Notes on a nanobody against a Neomicrococcus polyketide cyclase

The target is a polyketide cyclase from the bacterium Neomicrococcus; the chain shown may be one domain of it. Enzymes of this family help close polyketide chains into rings.

Target sequence: MADVWEVISTPELLPEWNPAVSKLERQDKSKRRLVPGDRLDFVPQPPIMGSIHSATAPPAVVTEFRLERVFEWRQPQPGGGMTVRWDFEAVAAGTQVTQTVTLTGLGAKVFAETNGKPFAANFERNARMIPGLEDQARAYRQ

The binder is a nanobody, a single antibody domain that usually recognises its target through three loops, CDR1, CDR2 and CDR3.

Starting binder sequence: QVQLVESGGGLVQAEGSLRLSCLVSGDTSGILALGWYRQAPGKQREFVARITSRGFIDYADSVRGRFTISKDNSKKTLYLQMGSLQPEDTAVYYCRLLEFRSYWGQGTQVTVSS

Modelled complex:
């Protein structure tokens, strides 16, 4: 449980195991523990597609952080955003981790194809290397 | 199959310095990060410092500014330079290779006297 939690809940490690992400980093580098409201710098791979936003685009925000249970963050986008959530549960075979990727807003379909689906698929590939892991990654559009 | 061997621990007076080393051997092609953790008597093991394969470095709040993590890829060695040591830094220090399945070293004792 703790090892899988530490890997997934450390945002700066995300690019090491998910090539759809170039950066996910705490803005406040003076602290390690995350709480809801903390800001993260998110840079997807490939770089932002479709519309050109300034380098001052809104940061991602931690929306839920419960030790060894939940890590959730959201990247705002016009009219919506991308929310990434990991749920953790101890099971007989190890740790069950469920990734949920939710995309909403005007560009959600395009962003889903270029970034969201690759993001989700990379977790599923890595998840198969973890005993007892079930991957429930899904993209959702409103 | 990865092996991690820590060294460099010992007795040191408060405000003193030590450098811990961790020799990494075996296949490291799948690693995410290398790090140091510590466990004081009667306490849970806690994070100290980490360096990722891409070079991002992170420290526990209690050691930021006093400890420096580094690595030498040619010697396959991870280092922890510990300065301004205090009695509360007394613990067994462990090297860790982080992937989805973690590997731990045997530990090296660091004791800091007042």
């Amino acid at each position: 449980m703790a090892d899988v939690w530490e890997v997934i809940s450390t945002p700066e490690l995300l690019p090491e195991w998910n090539p759809a992400v170039s950066k996910l980093e705490r803005q406040d580098k003076s602290k390690r523990r995350l709480v809801p409201g903390d800001r993260l710098d998110f840079v997807p791979q490939p770089p932002i597609m479709g519309s050109i936003h300034s380098a001052t685009a809104p940061p991602a925000v931690v929306t839920e952080f419960r030790l060894e249970r939940v890590f959730e963050w959201r990247q705002p986008q016009p009219g919506g955003g991308m929310t990434v959530r990991w749920d953790f549960e101890a099971v007989a075979a190890g740790t069950q981790v469920t990734q949920t990727v939710t995309l909403t807003g005007l560009g959600a379909k395009v962003f889903a194809e270029t970034n969201g689906k690759p993001f989700a698929a990379n977790f599923e590939r890595n998840a198969r290397m973890i005993p007892g892991l079930e991957d429930q990654a899904r993209a959702y559009r409103q | 199959q990865v092996q991690l061997v820590e060294s460099g621990g010992g007795l040191v007076q408060a405000e003193g310095s030590l450098r811990l080393s961790c020799l990494v051997s075996g296949d490291t092609s799948g690693i995410l990060a290398l790090g140091w953790y510590r466990q004081a008597p009667g306490k849970q093991r806690e994070f100290v410092a980490r360096i990722t394969s891409r070079g991002f470095i992170d420290y526990a709040d209690s050691v930021r500014g006093r400890f420096t993590i580094s690595k030498d890829n040619s010697k396959k060695t991870l280092y922890l330079q510990m300065g301004s040591l205090q009695p509360e830094d007394t613990a067994v220090y462990y090297c860790r290779l982080l992937e989805f399945r973690s590997y731990w070293g045997q530990g090296t004792q660091v004791t800091v006297s007042s």

Residues are numbered sequentially along each chain. The target site is mostly helical: Asp3, Val4, Glu6, Val7, Ile8, Glu12, Leu13, Pro15, Glu16, Trp17 and Met129. Glu25 lies on a strand, and Arg32, Ile130 and Pro131 lie in loops. The surface therefore mixes greasy residues with five acids and one arginine.

Structures and outcomes alike are computed, by comparing a prediction model's scores for each interface, and none is measured. The starting binder has no reliable predicted placement on the target, so its contacts cannot be listed. It serves as the first template, the design to which mutations are applied.

Trial 1. The mutations are T52K in CDR2 and S102H in CDR3. Together they are predicted to bind worse than the template, which stays in place. Lysine adds length and positive charge, and histidine adds a ring, but neither version has a dependable placement. The contacts therefore cannot explain the result.

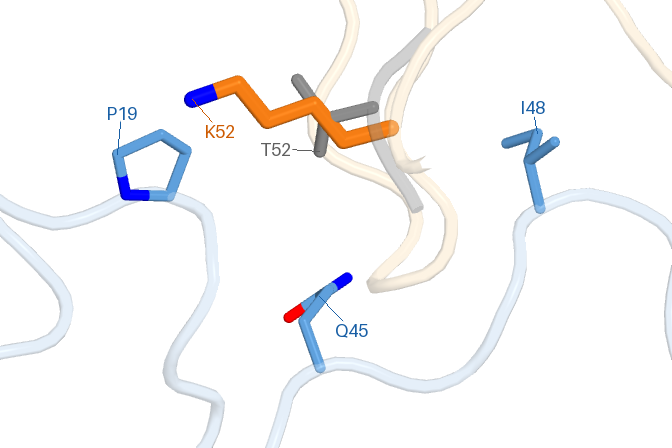
Close-up of T52K near target residues Pro19, Gln45 and Ile48, with the old side chain gray, the new one orange and the target residues blue. These views use one predicted model apiece and draw its polar contacts as dashes; some don't hold up in repeat predictions, and the text doesn't count them.

Trial 2. Four mutations come together: D58G in CDR2, and R96K, F100L and R101Y in CDR3. The variant is predicted to bind worse, and the template is kept. Glycine removes an acidic side chain, leucine replaces an aromatic ring, and tyrosine removes a positive charge, while R96K preserves one. With no trustworthy pose before or after, the loss cannot be assigned to any of them.

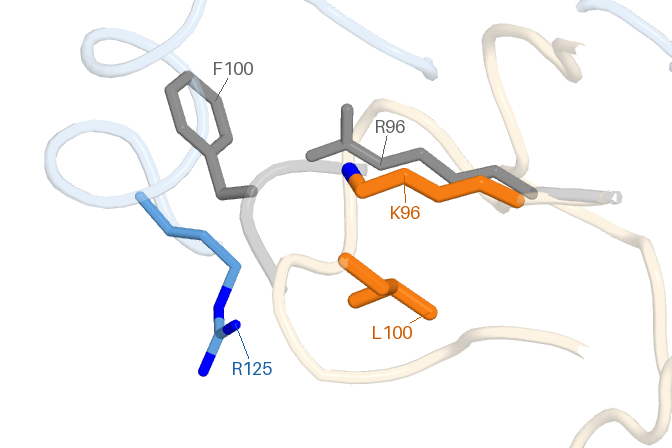
Close-up of F100L and R96K near target residue Arg125, with the old binder laid onto the new pose.

Trial 3. L32I in CDR1 is paired with S102I in CDR3. This pair, too, is predicted to bind worse, so the template does not change. L32I only reshapes a greasy side chain, whereas S102I exchanges a small polar one for a bulkier greasy one. S102I is the more drastic change, but the unresolved contacts do not show which mutation matters.

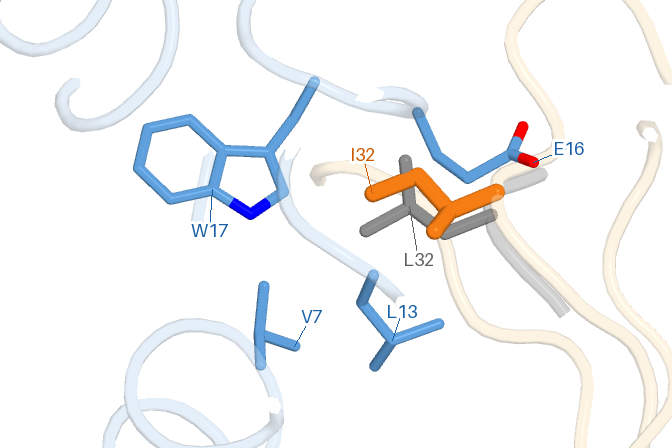
Close-up of L32I near target residues Val7, Leu13, Glu16 and Trp17.

Trial 4. The mutations S53Y and R54V are neighbours in CDR2. The result is predicted to bind worse than the template, which remains. Tyrosine brings bulk and an aromatic ring, and valine gives up arginine's length and positive charge. Losing that charge may be unhelpful near an acidic surface, though no settled pose confirms it.

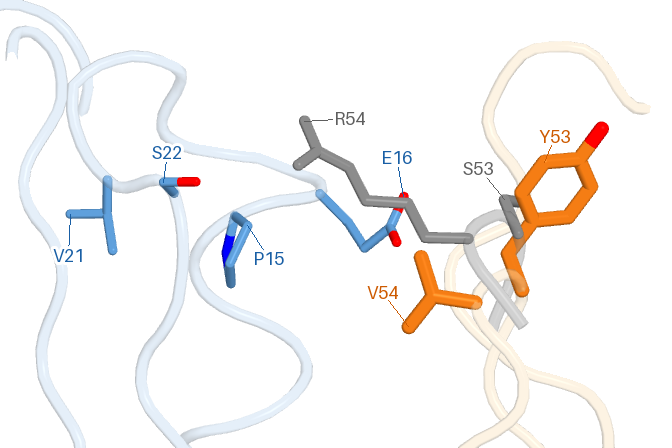
Close-up of R54V and S53Y near target residues Pro15, Glu16, Val21 and Ser22.

Trial 5. S53D and D58Y alter CDR2, while L98M and R101W alter CDR3. The combination is predicted to bind worse and is not carried forward. S53D adds a negative charge, D58Y removes one, and R101W replaces a positive charge with a large aromatic. L98M is milder, since both side chains are greasy. The contacts remain undefined, so the cause stays open.

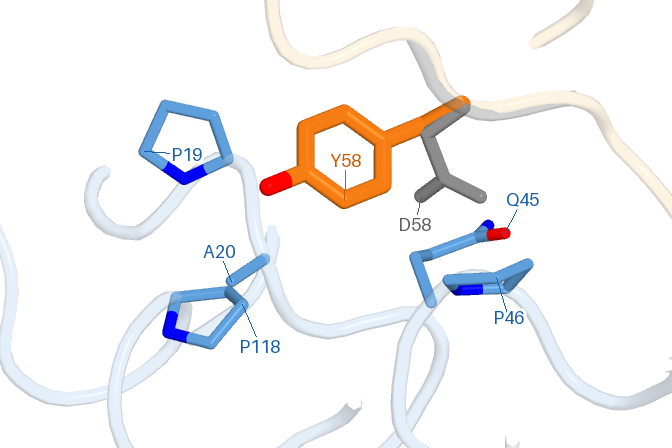
Close-up of D58Y near target residues Pro19, Ala20, Gln45, Pro46 and Pro118, with the old binder laid onto the new pose.

Trial 6. R54V returns, now with F56A, also in CDR2. The pair is predicted to bind worse, leaving the template as it was. Valine again lacks the charge of arginine, and alanine keeps almost nothing of phenylalanine's greasy surface. Both changes shrink what the loop can offer, which may contribute, but no reliable contacts test the idea.

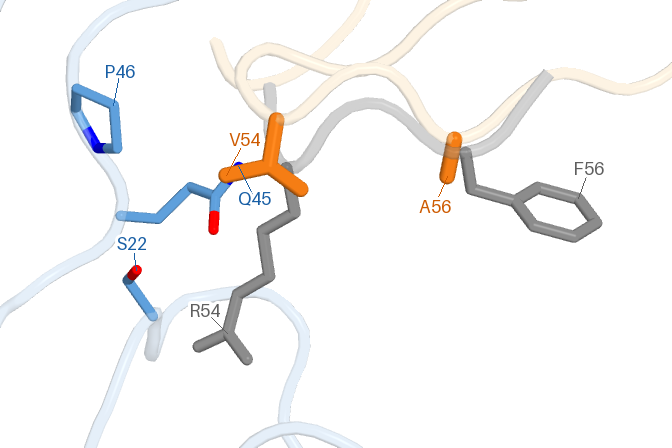
Close-up of R54V and F56A near target residues Ser22, Gln45 and Pro46, with the old binder laid onto the new pose.

Trial 7. The CDR2 mutations are S53Q and R54Y. Again the variant is predicted to bind worse, and the template stands. Glutamine is polar like serine but longer; tyrosine is large but uncharged. Bulk at position 54 evidently does not rescue this pair, although the missing pose prevents a firmer reading.

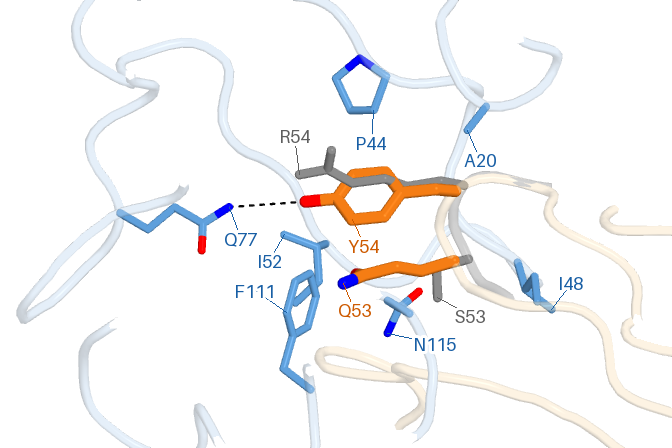
Close-up of R54Y and S53Q near target residues Ala20, Pro44, Ile48, Ile52, Gln77, Phe111 and Asn115, with the old binder laid onto the new pose.

Trial 8. L32I in CDR1 appears once more, this time with R101E in CDR3. This variant is predicted to bind better and becomes the template. A definite placement now emerges: Ile32 rests against the target's Val7, Leu13, Glu16 and Trp17, while Glu101 only grazes Asp3. Isoleucine suits the greasy part of that pocket, but L32I also occurs in trial 3, so it cannot be given sole credit. Glu101's slight contact with another acid does not explain the gain.

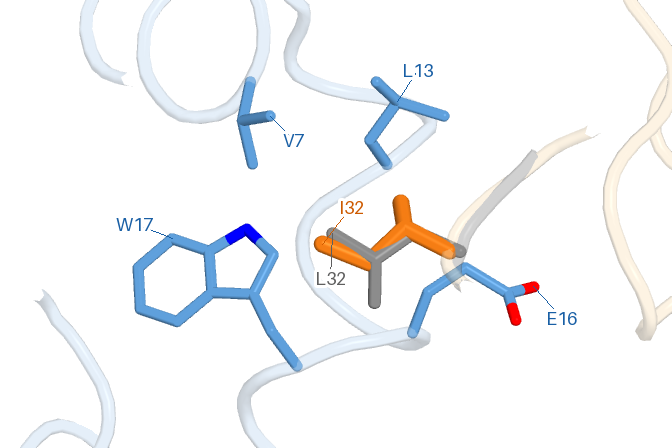
Close-up of L32I near target residues Val7, Leu13, Glu16 and Trp17.

Trial 9. Both mutations, R50T and F56Y, fall in CDR2. They are predicted to bind far worse together, so the trial 8 design remains the template. There, Arg50 forms a salt bridge with the target's Glu6, despite lying near its Arg32, and Phe56 lies against Glu12. Threonine is uncharged and cannot form that salt bridge, a likely contributor. The variant has no dependable pose, so the share due to F56Y is unknown.

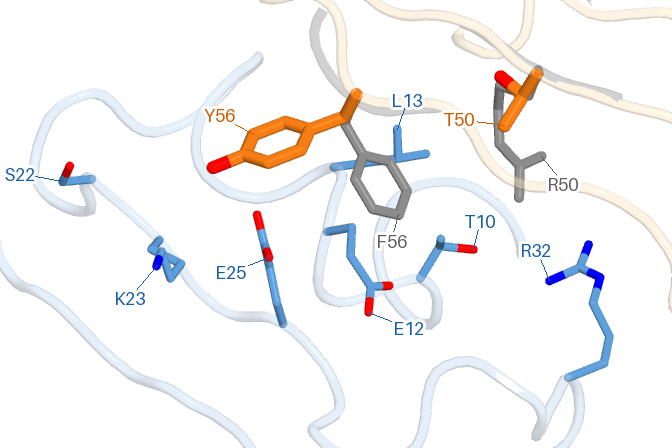
Close-up of F56Y and R50T near target residues Thr10, Glu12, Leu13, Ser22, Lys23, Glu25 and Arg32, with the variant laid onto the earlier pose.

Trial 10. I32V in CDR1, R50K and S53G in CDR2, and F100W in CDR3 are made at once. The variant is predicted to bind far worse and is dropped. In the template, Ser53 hydrogen-bonds to the target's Glu16, and Phe100 fills a greasy area made by Val4, Val7, Ile8, Trp17, Met129, Ile130 and Pro131. Valine is smaller than Ile32 and may fill its pocket less well. Lysine keeps the charge of Arg50, so charge loss is not the explanation here, and the four effects cannot be separated.

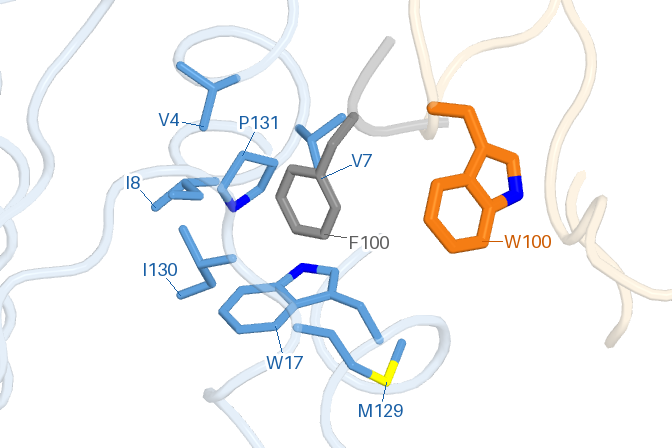
Close-up of F100W near target residues Val4, Val7, Ile8, Trp17, Met129, Ile130 and Pro131, with the variant laid onto the earlier pose.

Trial 11. I32L restores the starting residue in CDR1, and R50Y changes CDR2. The pair is predicted to bind far worse; the template is unchanged. Ile32 sits among Val7, Leu13, Glu16 and Trp17 of the target, and Arg50 pairs with its Glu6. Tyrosine has no positive charge with which to keep that salt bridge, which may add to the loss. Leucine is as greasy as isoleucine, so any effect at position 32 would have to come from shape.

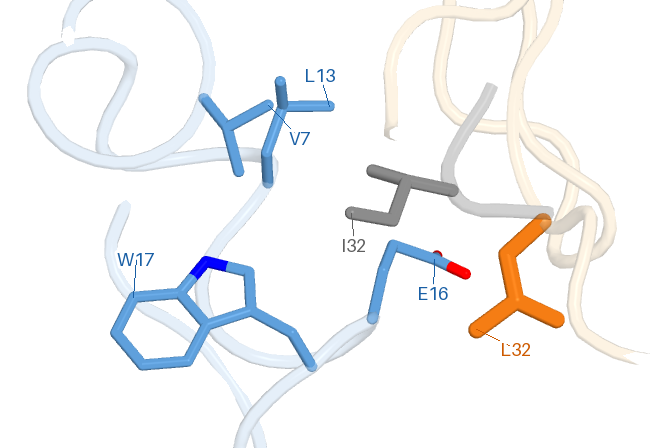
Close-up of I32L near target residues Val7, Leu13, Glu16 and Trp17, with the variant laid onto the earlier pose.

Trial 12. R54D and F56Y change CDR2. This combination is predicted to bind far worse and is not kept. The template's Arg54 lies along Pro15 and Glu16 of the target, its backbone hydrogen-bonds to Glu16, and its side chain hydrogen-bonds to the backbone of Ser22. Aspartate would place a negative charge near the acidic Glu16, so repulsion is a plausible part of the loss.

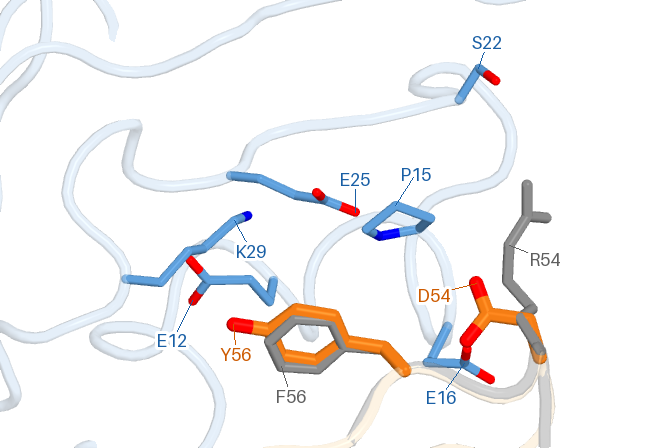
Close-up of R54D and F56Y near target residues Glu12, Pro15, Glu16, Ser22, Glu25 and Lys29, with the variant laid onto the earlier pose.

Trial 13. The mutations are R54G in CDR2 and S102A in CDR3. They are predicted to bind far worse as a pair, and the template holds. Besides the contacts of Arg54 just described, the template has Ser102 hydrogen-bonding to the target's Asp3 through both backbone and side chain. Glycine and alanine lack the groups that make the side-chain bonds, a likely source of weakness, though the two losses are not separated.

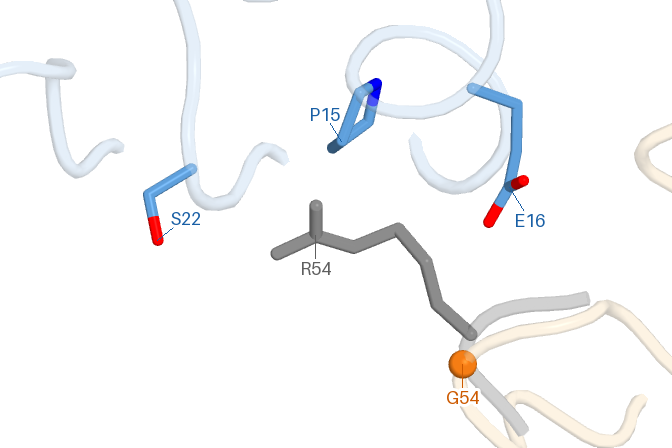
Close-up of R54G near target residues Pro15, Glu16 and Ser22, with the variant laid onto the earlier pose.

Trial 14. A33M in CDR1 is combined with F100W in CDR3. The variant is predicted to bind better and becomes the new template. Ala33 merely brushes the target's Leu13, whereas Met33 lies firmly against it. Trp100 keeps most of Phe100's greasy contacts but loses Met129. Leu98 now reaches Asp3 and Glu6, while the salt bridge from Arg50 and a hydrogen bond from the binder's Tyr37, both to Glu6, disappear. Larger greasy side chains probably help here, but the pair shares the credit.

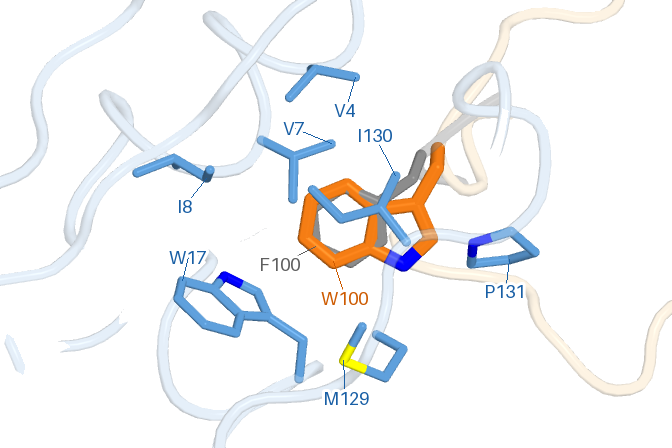
Close-up of F100W near target residues Val4, Val7, Ile8, Trp17, Met129, Ile130 and Pro131.

Trial 15. M33Y in CDR1, Y59I in CDR2, and R96N and W100F in CDR3 are introduced together. The result is predicted to bind far worse, and the trial 14 design stays the template. Its Arg96 forms salt bridges with the target's Asp3 and Glu6, and its Tyr59 touches Arg32 lightly. Asparagine is neutral and cannot replace those salt bridges, which may be one cause among four changes.

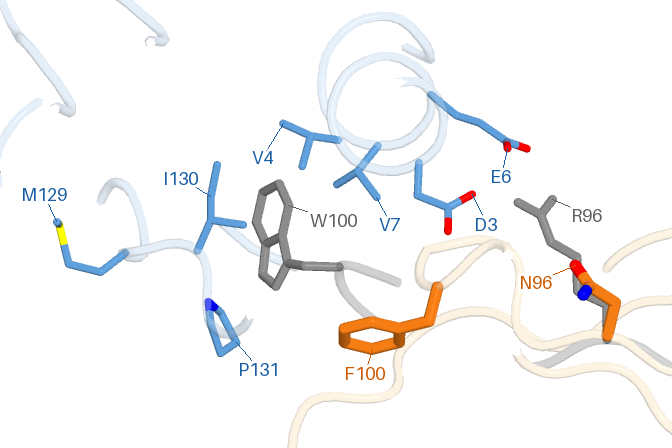
Close-up of W100F and R96N near target residues Asp3, Val4, Glu6, Val7, Met129, Ile130 and Pro131, with the variant laid onto the earlier pose.

Trial 16. D58Q in CDR2 accompanies W100F in CDR3. Together they are predicted to bind far worse, so nothing is carried forward. The template's Asp58 forms a salt bridge with the target's Arg32. Glutamine stays polar but has no charge, so losing this salt bridge plausibly hurts. Phe100 belonged to an earlier template, yet its effect beside Met33 is not isolated.

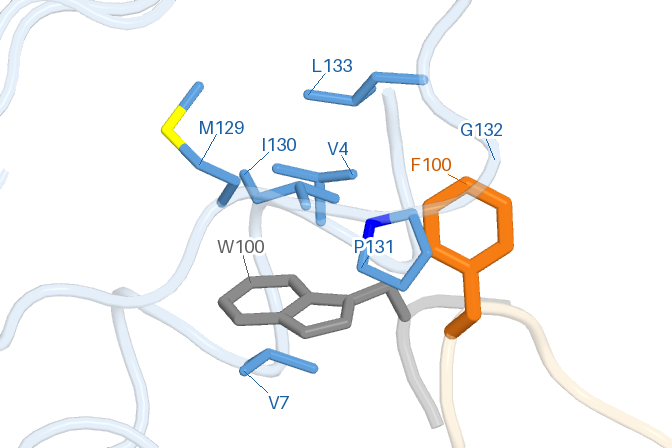
Close-up of W100F near target residues Val4, Val7, Met129, Ile130, Pro131, Gly132 and Leu133, with the variant laid onto the earlier pose.

Trial 17. R54K in CDR2 and E99K in CDR3 form the next pair. The variant is predicted to bind about as well as the template, which is retained. Lys54 keeps the contacts with Pro15 and Glu16, including the backbone hydrogen bond to Glu16, as expected when one long, positive side chain replaces another. Residue 99 touches Val7 only lightly in either form, and Trp100 loses its contact with Pro131.

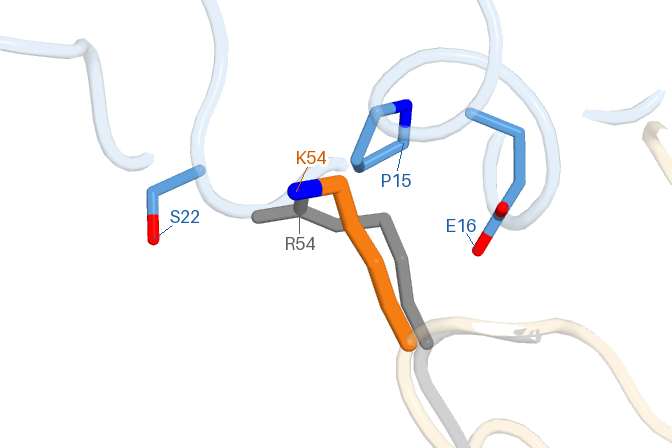
Close-up of R54K near target residues Pro15, Glu16 and Ser22.

Trial 18. R54K and E99K are joined by S53G and F56N, both in CDR2. This set is predicted to bind better and replaces the template. Gly53 bonds to Glu16 through its backbone, where Ser53 used its side chain. Asn56 still lies against Glu12 and adds a hydrogen bond to Glu25; Lys54 adds one to the backbone of Pro15. Since R54K and E99K alone change little, the gain probably depends on S53G, F56N or both, with asparagine's polarity suiting the acidic surroundings.

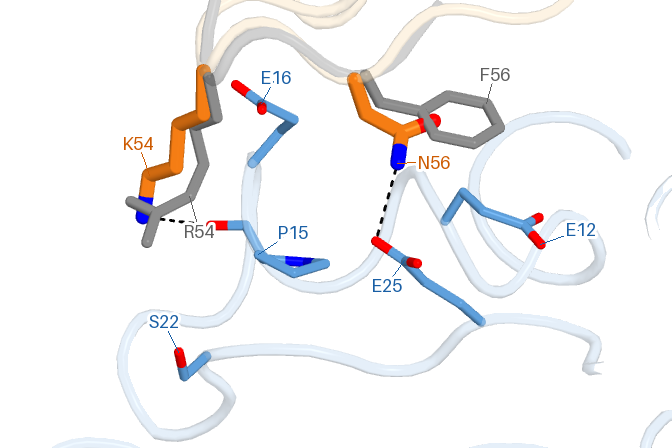
Close-up of R54K and F56N near target residues Glu12, Pro15, Glu16, Ser22 and Glu25.

The best design overall is the one from trial 18. It is predicted to bind far better than the starting binder, with moderate confidence in its modelled interface.

Final binder sequence: QVQLVESGGGLVQAEGSLRLSCLVSGDTSGIIMLGWYRQAPGKQREFVARITGKGNIDYADSVRGRFTISKDNSKKTLYLQMGSLQPEDTAVYYCRLLKWESYWGQGTQVTVSS

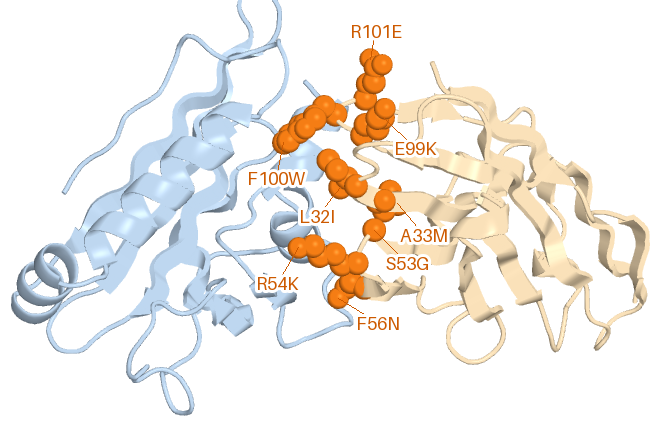
The whole final complex, with the target pale blue, the binder pale orange, and the side chains that differ from the start shown as orange spheres.

What this target wants from a binder is, on these predictions, a greasy centre bordered by well-placed charge and polarity. At the centre, position 100 favors a large aromatic: both Phe and Trp appear in successful templates, while Leu appears only in a losing combination. Ile32 and Met33 add greasy contacts around Leu13. Val or Leu at position 32 fails only in mixed company, so the preference for Ile is tentative.

Around that centre, charge should oppose charge. Arg96 faces Asp3 and Glu6, and Asp58 faces Arg32; every variant that changes either is predicted to bind worse, though always alongside other mutations. Even R96K fails in such a set, so charge alone may not be enough at position 96. Position 54 favors a long, positive side chain, Arg or Lys, beside Pro15 and Glu16; Val, Tyr, Asp and Gly all occur in losing variants. Arg50 is less clear, because its salt bridge to Glu6 vanishes in a design predicted to improve.

Small or polar residues suit the edges. Ser102 bonds to Asp3, and His, Ile and Ala there all accompany losses. Asn56 reaches Glu25, and Gly53 can bond to Glu16 through its backbone, although S53G also appears in a losing set. The predictions favor avoiding added negative charge near Glu16, neutral replacements for the salt-bridging residues, and loss of the aromatic at position 100. Because most mutations were tried in groups, these are preferences to test one at a time, not settled rules.